**Design notes: a two-helix minibinder against a Pseudoalteromonas hydrolase**

A tyrosine sits at the heart of this site, and five residues from two binder helices converge on it. It offers an aromatic ring to nonpolar side chains and a hydroxyl to polar ones, so a good partner has to serve both. The target is a hydrolase from Pseudoalteromonas, and the binder is a 68-residue minibinder. All structures and outcomes here are computed; none has been measured in a laboratory.

Target sequence: MNFRENINSEHSVLLVIDLQSKLAPAISSFNTTLECALQLANASAIHQIPSIITEHYKKGLGESDEKIKQALPNAQYIEKINFSACAEEGFLDTLSQFQRPHVVVIGTEAHVCVLQTCLDLLQQGYAVTVATDAIASRNTEHKAIAVEQLRQAGAVISCAETIIFQWTKKAGTSTFKQILSIVK

Starting binder sequence: HHHDDDDDEALMMFLFRLYNFYDAIRRRLRDVGDGSEDDRRRRRELIEAMEDLEELIREVEDEIDDNQ

Predicted structure:
């Protein structure tokens, strides 16, 4: 099946990388990025899509943003010190348990943990889609360069609303009605 | 040398990242205006974030030293 070109909710895992609120002062777009991330998180819960949340050096940077945690009450958590989540013990095993070939990625920073994780996931054979309005870096040019690297490496570059409607597929269902309240 | 070296390398790379976060906040602080209550609140928030990062940087430096 060609999972890279058509996102299906039953084939997807949502990966949230380091959306820890202590990073907000350093990343000027943190709050607008979080808004798009919350749209994806809420939609993924409606579609019963499993999720993983990573937290970089949690004992110092603290927890993920409270709204993300509330949107994803069943997320599996991976604490890490490596930039790539794939380099962290247990991450790939946790991901493989879902038996889903497509990873939708959001988080910070686009050119560091997000980039390195996505490149490793592609090398592992996963299809990777990045919601570019739900990733951020301290420097927007670094994000732009990271997005181009990811595109050239074979990731699908998308946005939150596009992904949500691809997961939803049809109007007129009870699921669609719930999604309308998220995307407005 | 390998098991402790990998953990120490990861912590040192994280420390470098913290220095970069600190510098980003310092740059934002220089751009804050000085004429409004919103400006004073934003300045205060950025200063507090820099102080929090200074403490975190010290904690990570101590952890690296303890691993040696």

The tyrosine is target Tyr57. In the starting design, binder Leu11 and Phe14 on helix 1 and Leu56 and Val60 on helix 2 pack against it, while binder Glu63 hydrogen-bonds to it and forms a salt bridge with target Lys59. Further along helix 1, binder Arg17 pairs with target Glu109 and hydrogen-bonds to His56. Phe21 lies against target Leu23, Ala26, Glu109 and Arg138, and Ile25 and Arg28 reach the loop around target Pro25. This is the first working design.

1. The first variant is Phe14Leu, in helix 1. Predicted binding is essentially unchanged, and the working design stays as it is. Phe14 touches target His56, Tyr57, Leu61 and Ile81; Leu14 keeps only Tyr57 and Ile81. Leucine is smaller but still nonpolar, which may be why the lost contacts cost so little.

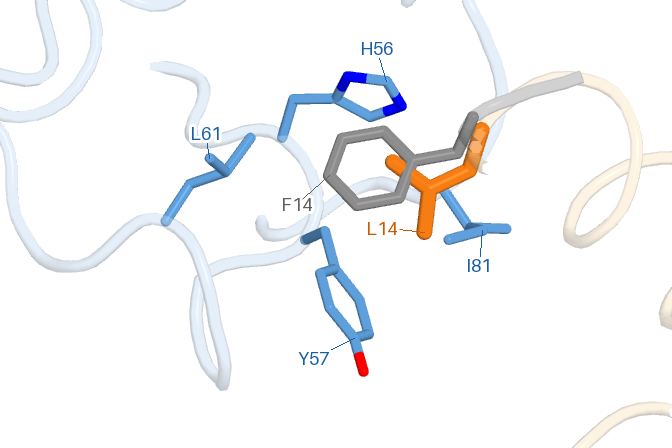
Phe14Leu beside target His56, Tyr57, Leu61 and Ile81, with the old side chain in gray, the new one in orange and the target's residues in blue. The close-ups each come from a single predicted structure, whose polar contacts are dashed; the description keeps to bonds found in a majority of the models.

2. Next comes Phe21Arg, further along the same helix. It ranks far worse and is set aside. Phe21 packs against target Leu23, Ala26, Glu109 and Arg138, but with arginine the model finds no placement it trusts, so there are no new contacts to read. A likely reason is that a charged side chain is a poor substitute for an aromatic ring against Leu23 and Ala26.

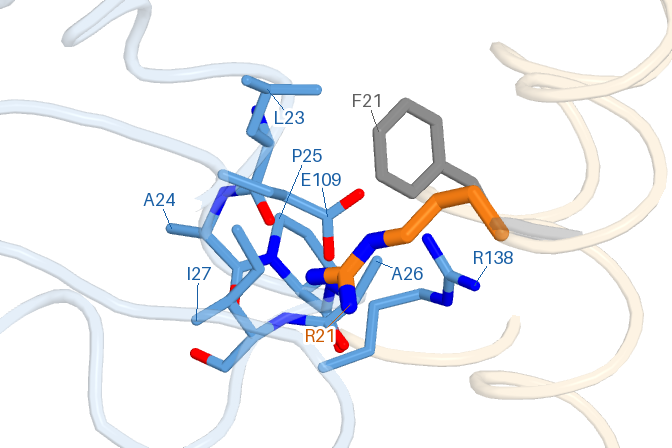
Phe21Arg laid onto the earlier design's pose, near target Leu23, Pro25, Ala26, Glu109 and Arg138.

3. Phe21Asp puts the opposite charge at the same position. This variant is far less likely to bind, by the model, and the working design stands. Again no reliable pose emerges. Aspartate could in principle attract target Arg138, yet the prediction collapses anyway, which suggests that the bulky nonpolar side chain matters more here than a matching charge.

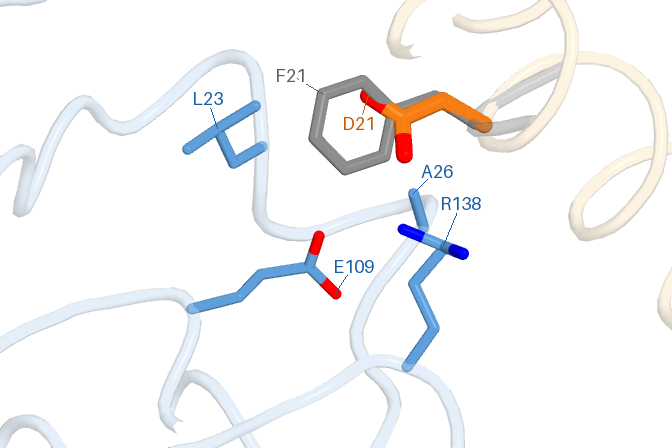
Phe21Asp laid onto the earlier design's pose, near target Leu23, Ala26, Glu109 and Arg138.

4. Ala10Val + Arg17Gly + Leu56Lys + Glu59Met changes both helices at once. It comes out far behind in the prediction and is not kept. The mutations remove Arg17's links to target His56 and Glu109 and replace Leu56, which packs on target Tyr57, Gly60 and Leu61, with a charged lysine. Either loss could plausibly hurt, but without a dependable pose the blame cannot be divided among the four.

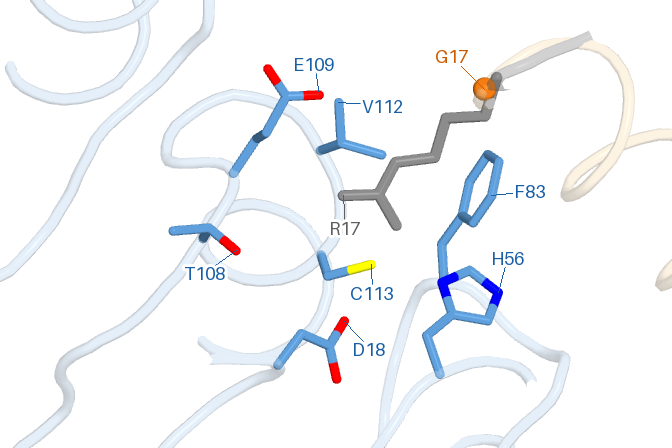
Arg17Gly laid onto the earlier design's pose, near target Asp18, His56, Phe83 and Glu109.

5. Ala10Arg + Phe14Lys + Arg17Phe + Leu18Trp rewrites one stretch of helix 1. Predicted binding is far weaker, so the working design is retained. Lysine replaces a ring that lies against target Tyr57 and Leu61, and phenylalanine gives up Arg17's salt bridge with target Glu109. The likeliest problem is this exchange of polar and nonpolar character, though no trustworthy pose shows which mutation matters most.

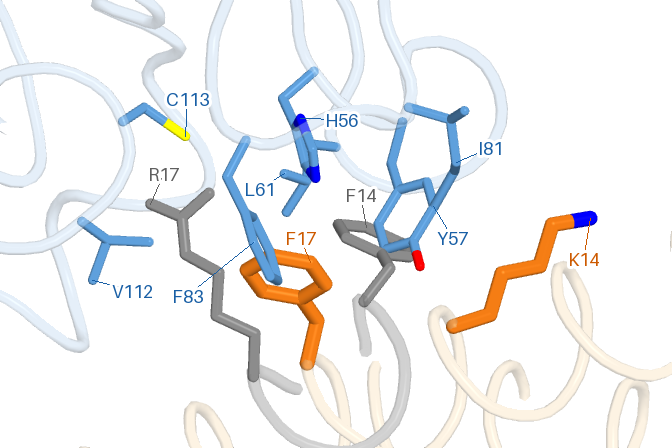
Phe14Lys and Arg17Phe near target His56, Tyr57, Leu61, Ile81 and Phe83.

6. Met13Gly strips a helix 1 side chain down to hydrogen. Predicted binding is improved, and this variant becomes the working design. Met13 packs on target Phe83, while Gly13 hardly reaches it. Binder Asp7 gains a contact with target Ile81, but Leu11 and Phe14 lose theirs, and Arg17 loses its salt bridge with Glu109 and sits near the like-charged Lys80. The contacts alone do not explain the gain; relief of crowding is one possibility.

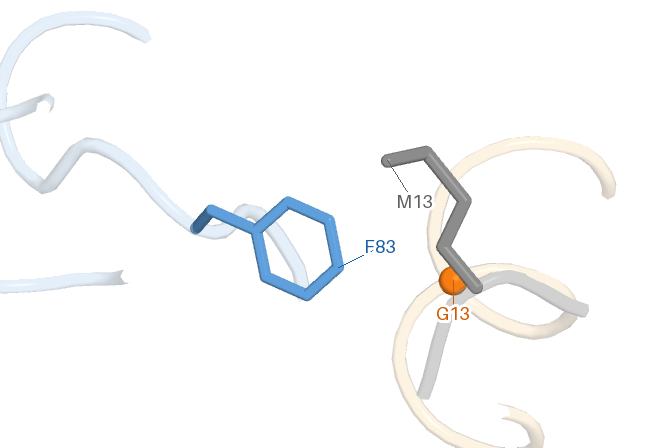
Met13Gly beside target Phe83.

7. Arg28Val acts near the end of helix 1. The variant ranks worse, and the working design does not change. Arg28 packs on target Pro25 and Ser28, and its side chain hydrogen-bonds to the backbone of Pro25; Val28 only grazes Pro25. Arg17 regains its salt bridge with Glu109, but that does not make up the difference. Valine is short and cannot hydrogen-bond through its side chain, a probable reason for the loss.

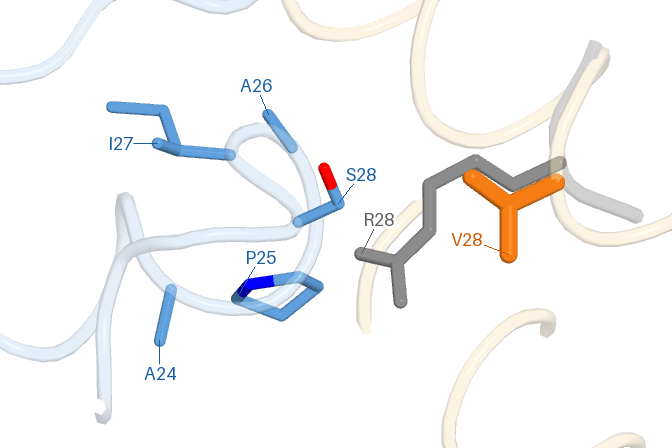
Arg28Val near target Ala24, Pro25, Ala26, Ile27 and Ser28.

8. Ile25Phe keeps the position nonpolar but enlarges it. It ranks far worse, so isoleucine remains. Ile25 packs on target Pro25 and Ala26, and the phenylalanine version yields no reliable pose. Since both side chains are nonpolar, the bulk of the ring is the more likely difficulty.

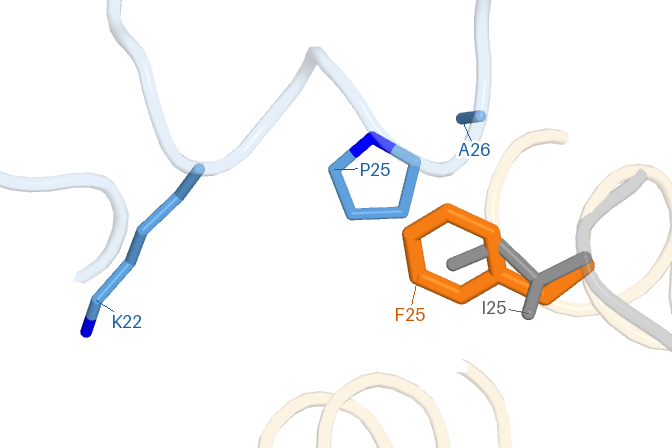
Ile25Phe near target Lys22, Pro25 and Ala26.

9. Leu46Phe + Leu56Ile alters two helix 2 positions. The pair comes out ahead in the prediction and becomes the working design. Phe46 now packs on target Pro25, which Leu46 scarcely touched, while Ile56 holds the same contacts with Tyr57, Gly60 and Leu61 as the leucine before it. Leu11 also regains Ile81. The larger ring at 46 may help by covering Pro25, but the two mutations were not separated.

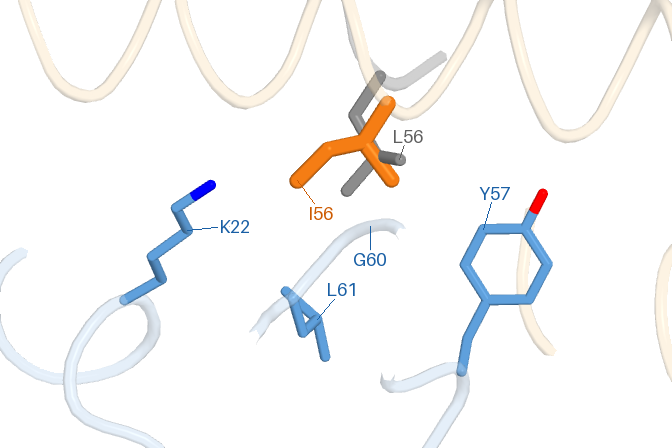
Leu56Ile beside target Lys22, Tyr57, Gly60 and Leu61.

10. Ala10Gly + Arg17Lys + Arg28His + Glu63Ser trims contacts along both helices. It is far less likely to bind, by the model, and is dropped. Lys17 keeps a salt bridge with target Asp18 and a hydrogen bond to His56 but loses Glu109 and Phe83. His28 loses the hydrogen bond to Pro25's backbone, Ser63 loses both Tyr57 and Lys59, and Gly10 barely meets Ile81. The combined loss of polar links is a reasonable explanation, with no single culprit.

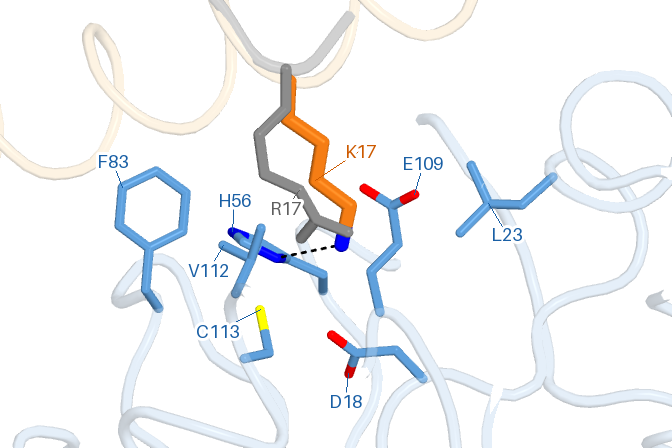
Arg17Lys near target Asp18, His56, Phe83 and Glu109.

11. Phe21Leu tests a smaller nonpolar side chain. Predicted binding is weaker, though not drastically so, and Phe21 stays. Leu21 still packs on target Leu23, Ala26 and Arg138 but no longer on Glu109. The smaller contact surface probably accounts for the drop.

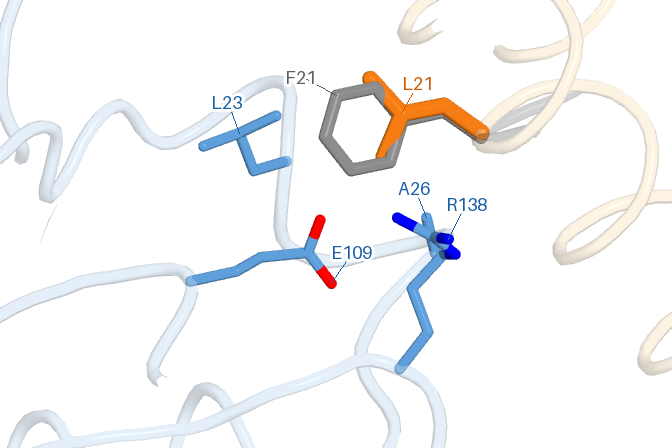
Phe21Leu beside target Leu23, Ala26, Glu109 and Arg138.

12. Leu53Arg + Val60Ile pairs a new charge with a slightly larger nonpolar side chain on helix 2. The variant falls far behind in the prediction, leaving the working design in place. Leu53 only brushes target Leu61, and Val60 packs on Tyr57. Arginine's charge beside nonpolar Leu61 is the more obvious suspect, but no reliable pose confirms it and the mutations were made together.

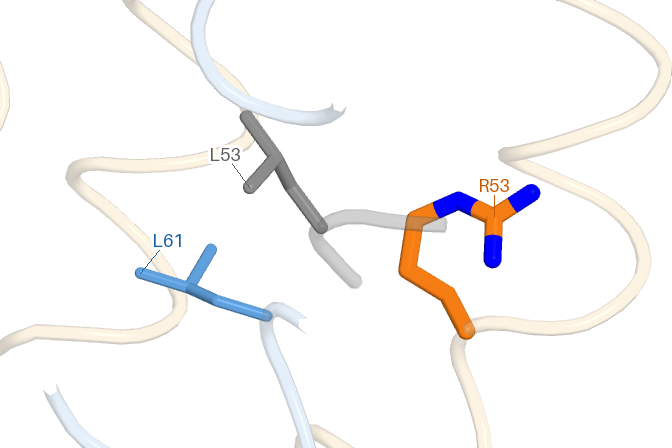
Leu53Arg laid onto the earlier design's pose, near target Leu61.

13. Arg28Asn + Glu63Leu changes one polar anchor on each helix. It ranks worse and is not adopted. Asn28 keeps the hydrogen bond to Pro25's backbone but loses the packing on target Ser28. Leu63 packs on Tyr57 but gives up the hydrogen bond to it and the salt bridge with Lys59. Binder Glu59 gains a hydrogen bond to Tyr57, evidently not enough to compensate. The lost charge pairing is a plausible cause, though the two mutations are not resolved.

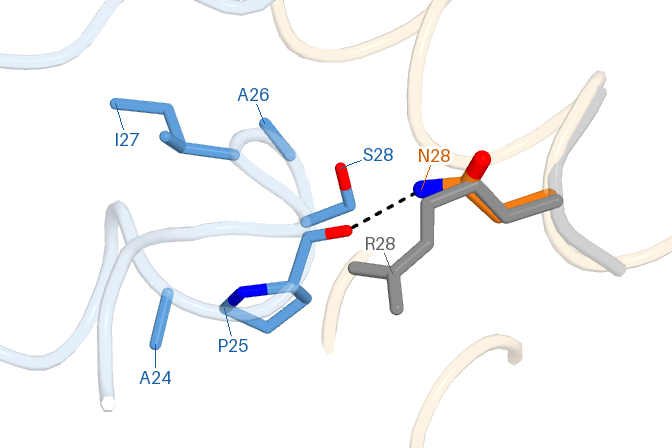
Arg28Asn near target Ala24, Pro25, Ala26, Ile27 and Ser28.

14. Phe21Pro + Ile56Leu returns leucine to position 56 while placing proline in the middle of helix 1. Predicted binding is greatly reduced, and the working design holds. No dependable pose is found. Proline generally disrupts helices, so it is the likelier cause, especially as leucine at 56 served the starting design.

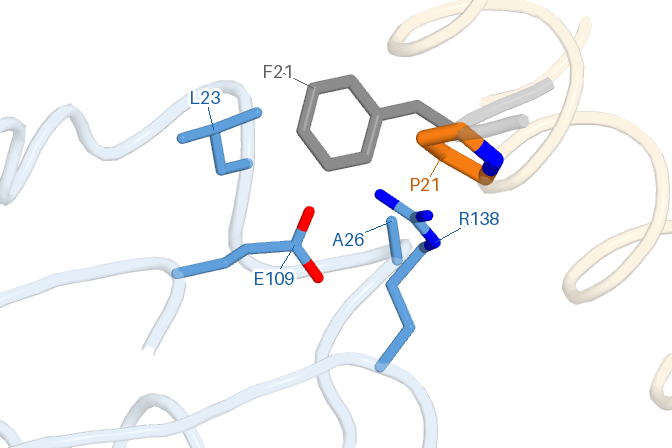
Phe21Pro near target Leu23, Ala26, Glu109 and Arg138.

15. Ala10Leu + Gly13Phe adds bulk to helix 1. The variant ranks far worse and is rejected. Leu10 keeps Ala10's contacts with target Ile81 and Asn82, and Phe13 gains packing on Phe83. Elsewhere, Arg17 loses its salt bridge with Asp18 and Asn20 its contact with Arg138. More contact at the mutated positions does not bring a better prediction; the added bulk may disturb how the helix sits.

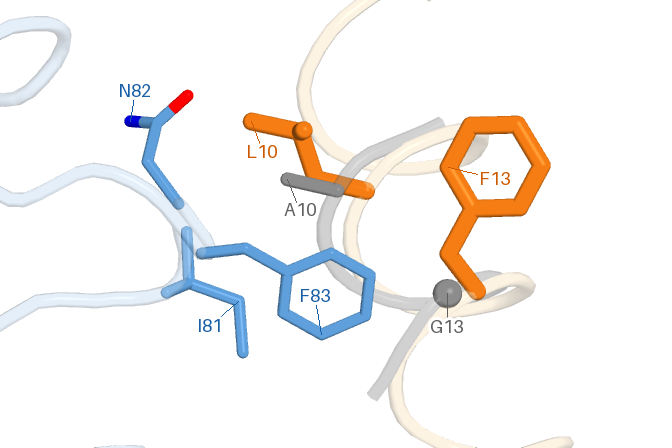
Ala10Leu and Gly13Phe near target Ile81, Asn82 and Phe83.

16. Leu11Phe + Phe14Tyr + Phe21Met + Phe46Tyr reshuffles four nonpolar contacts. It comes out far behind in the prediction, and none of the four is kept. The original residues meet target Tyr57, Ile81, Leu23 and Pro25, among others, but the variant has no reliable pose. The contacts cannot say which change is responsible.

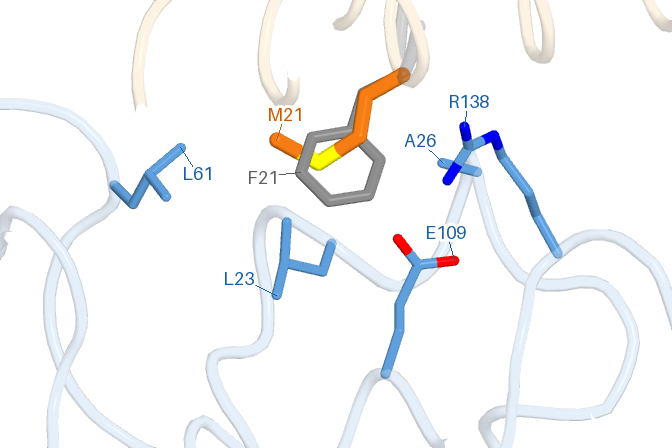
Phe21Met near target Leu23, Ala26, Leu61, Glu109 and Arg138.

17. Asp6Ala + Phe14Leu + Arg17Trp + Phe21Leu reworks helix 1. Predicted binding is stronger, and this variant becomes the working design. Trp17 trades Arg17's salt bridges for packing on target Leu23, His56, Leu61 and Phe83, plus a hydrogen bond to Glu109. Leu14 keeps Tyr57, Leu21 keeps Leu23, Ala26 and Arg138, and Leu18 gains Leu61. Position 6 has no steady contact before or after. Tryptophan's large aromatic surface is a likely contributor, but it was not tested alone.

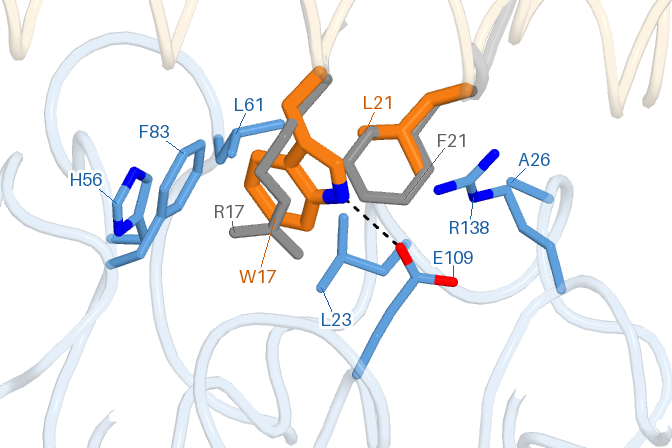
Arg17Trp and Phe21Leu near target Leu23, His56, Leu61, Phe83 and Glu109.

18. Leu18Lys places a charge beside the new tryptophan. It ranks far worse, and the working design is unchanged. Leu18 packs on target Leu61, whereas the lysine version gives no trustworthy pose. A charged side chain is probably ill suited to this nonpolar contact.

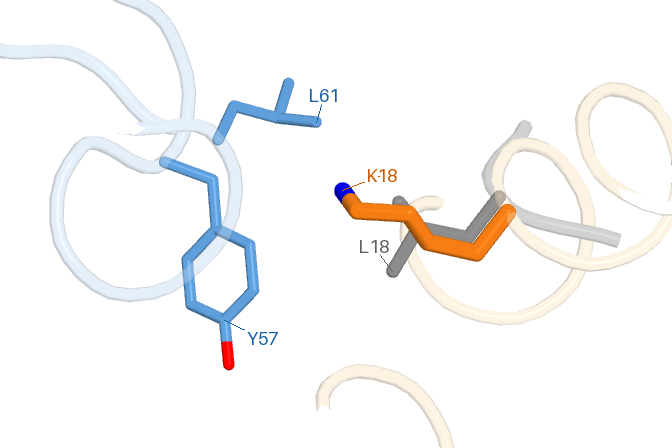
Leu18Lys near target Tyr57 and Leu61.

The best design overall is therefore the variant carrying Asp6Ala + Phe14Leu + Arg17Trp + Phe21Leu on top of Met13Gly and Leu46Phe + Leu56Ile. It ranks far better than the starting design, and its modelled interface is confident.

Final binder sequence: HHHDDADDEALMGLLFWLYNLYDAIRRRLRDVGDGSEDDRRRRREFIEAMEDLEEIIREVEDEIDDNQ

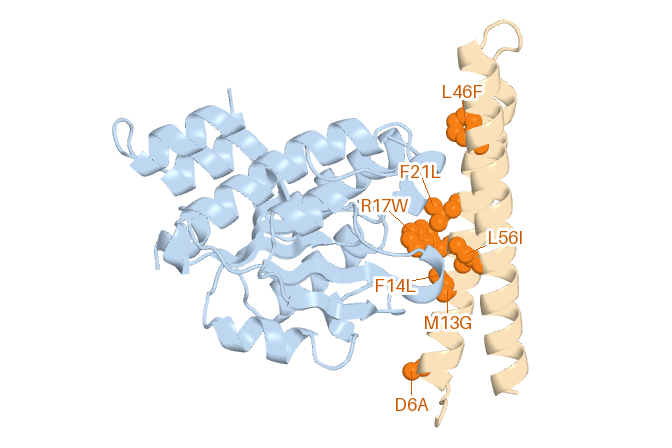
The whole final complex, with the target in pale blue, the binder in pale orange and the side chains that differ from the start as orange spheres.

What this target wants, as far as the predictions favor anything, is a nonpolar face on helix 1 with a few well-placed polar anchors. Position 21 needs a sizeable nonpolar side chain against target Leu23 and Ala26: phenylalanine beats leucine when tested alone, leucine works in the final combination, and either charge fails badly. Position 18 should stay leucine against Leu61, and position 25 isoleucine against Pro25 and Ala26, with no larger ring. Position 14 accepts phenylalanine or leucine near Tyr57. At 17, arginine works through charge and tryptophan through aromatic packing; glycine, phenylalanine and lysine appear only in losing combinations, so their individual effects remain open.

Position 13 favors glycine over methionine, even at the cost of contact with Phe83. On helix 2, leucine or isoleucine suits position 56, and phenylalanine at 46 covers Pro25 in the better designs. Among the anchors, Arg28 is worth keeping for Pro25's backbone, and Glu63 probably so for Tyr57 and Lys59, since it was replaced only alongside other mutations. Avoid charges in the nonpolar contacts and proline within helix 1, and do not take extra contact as proof of a better binder.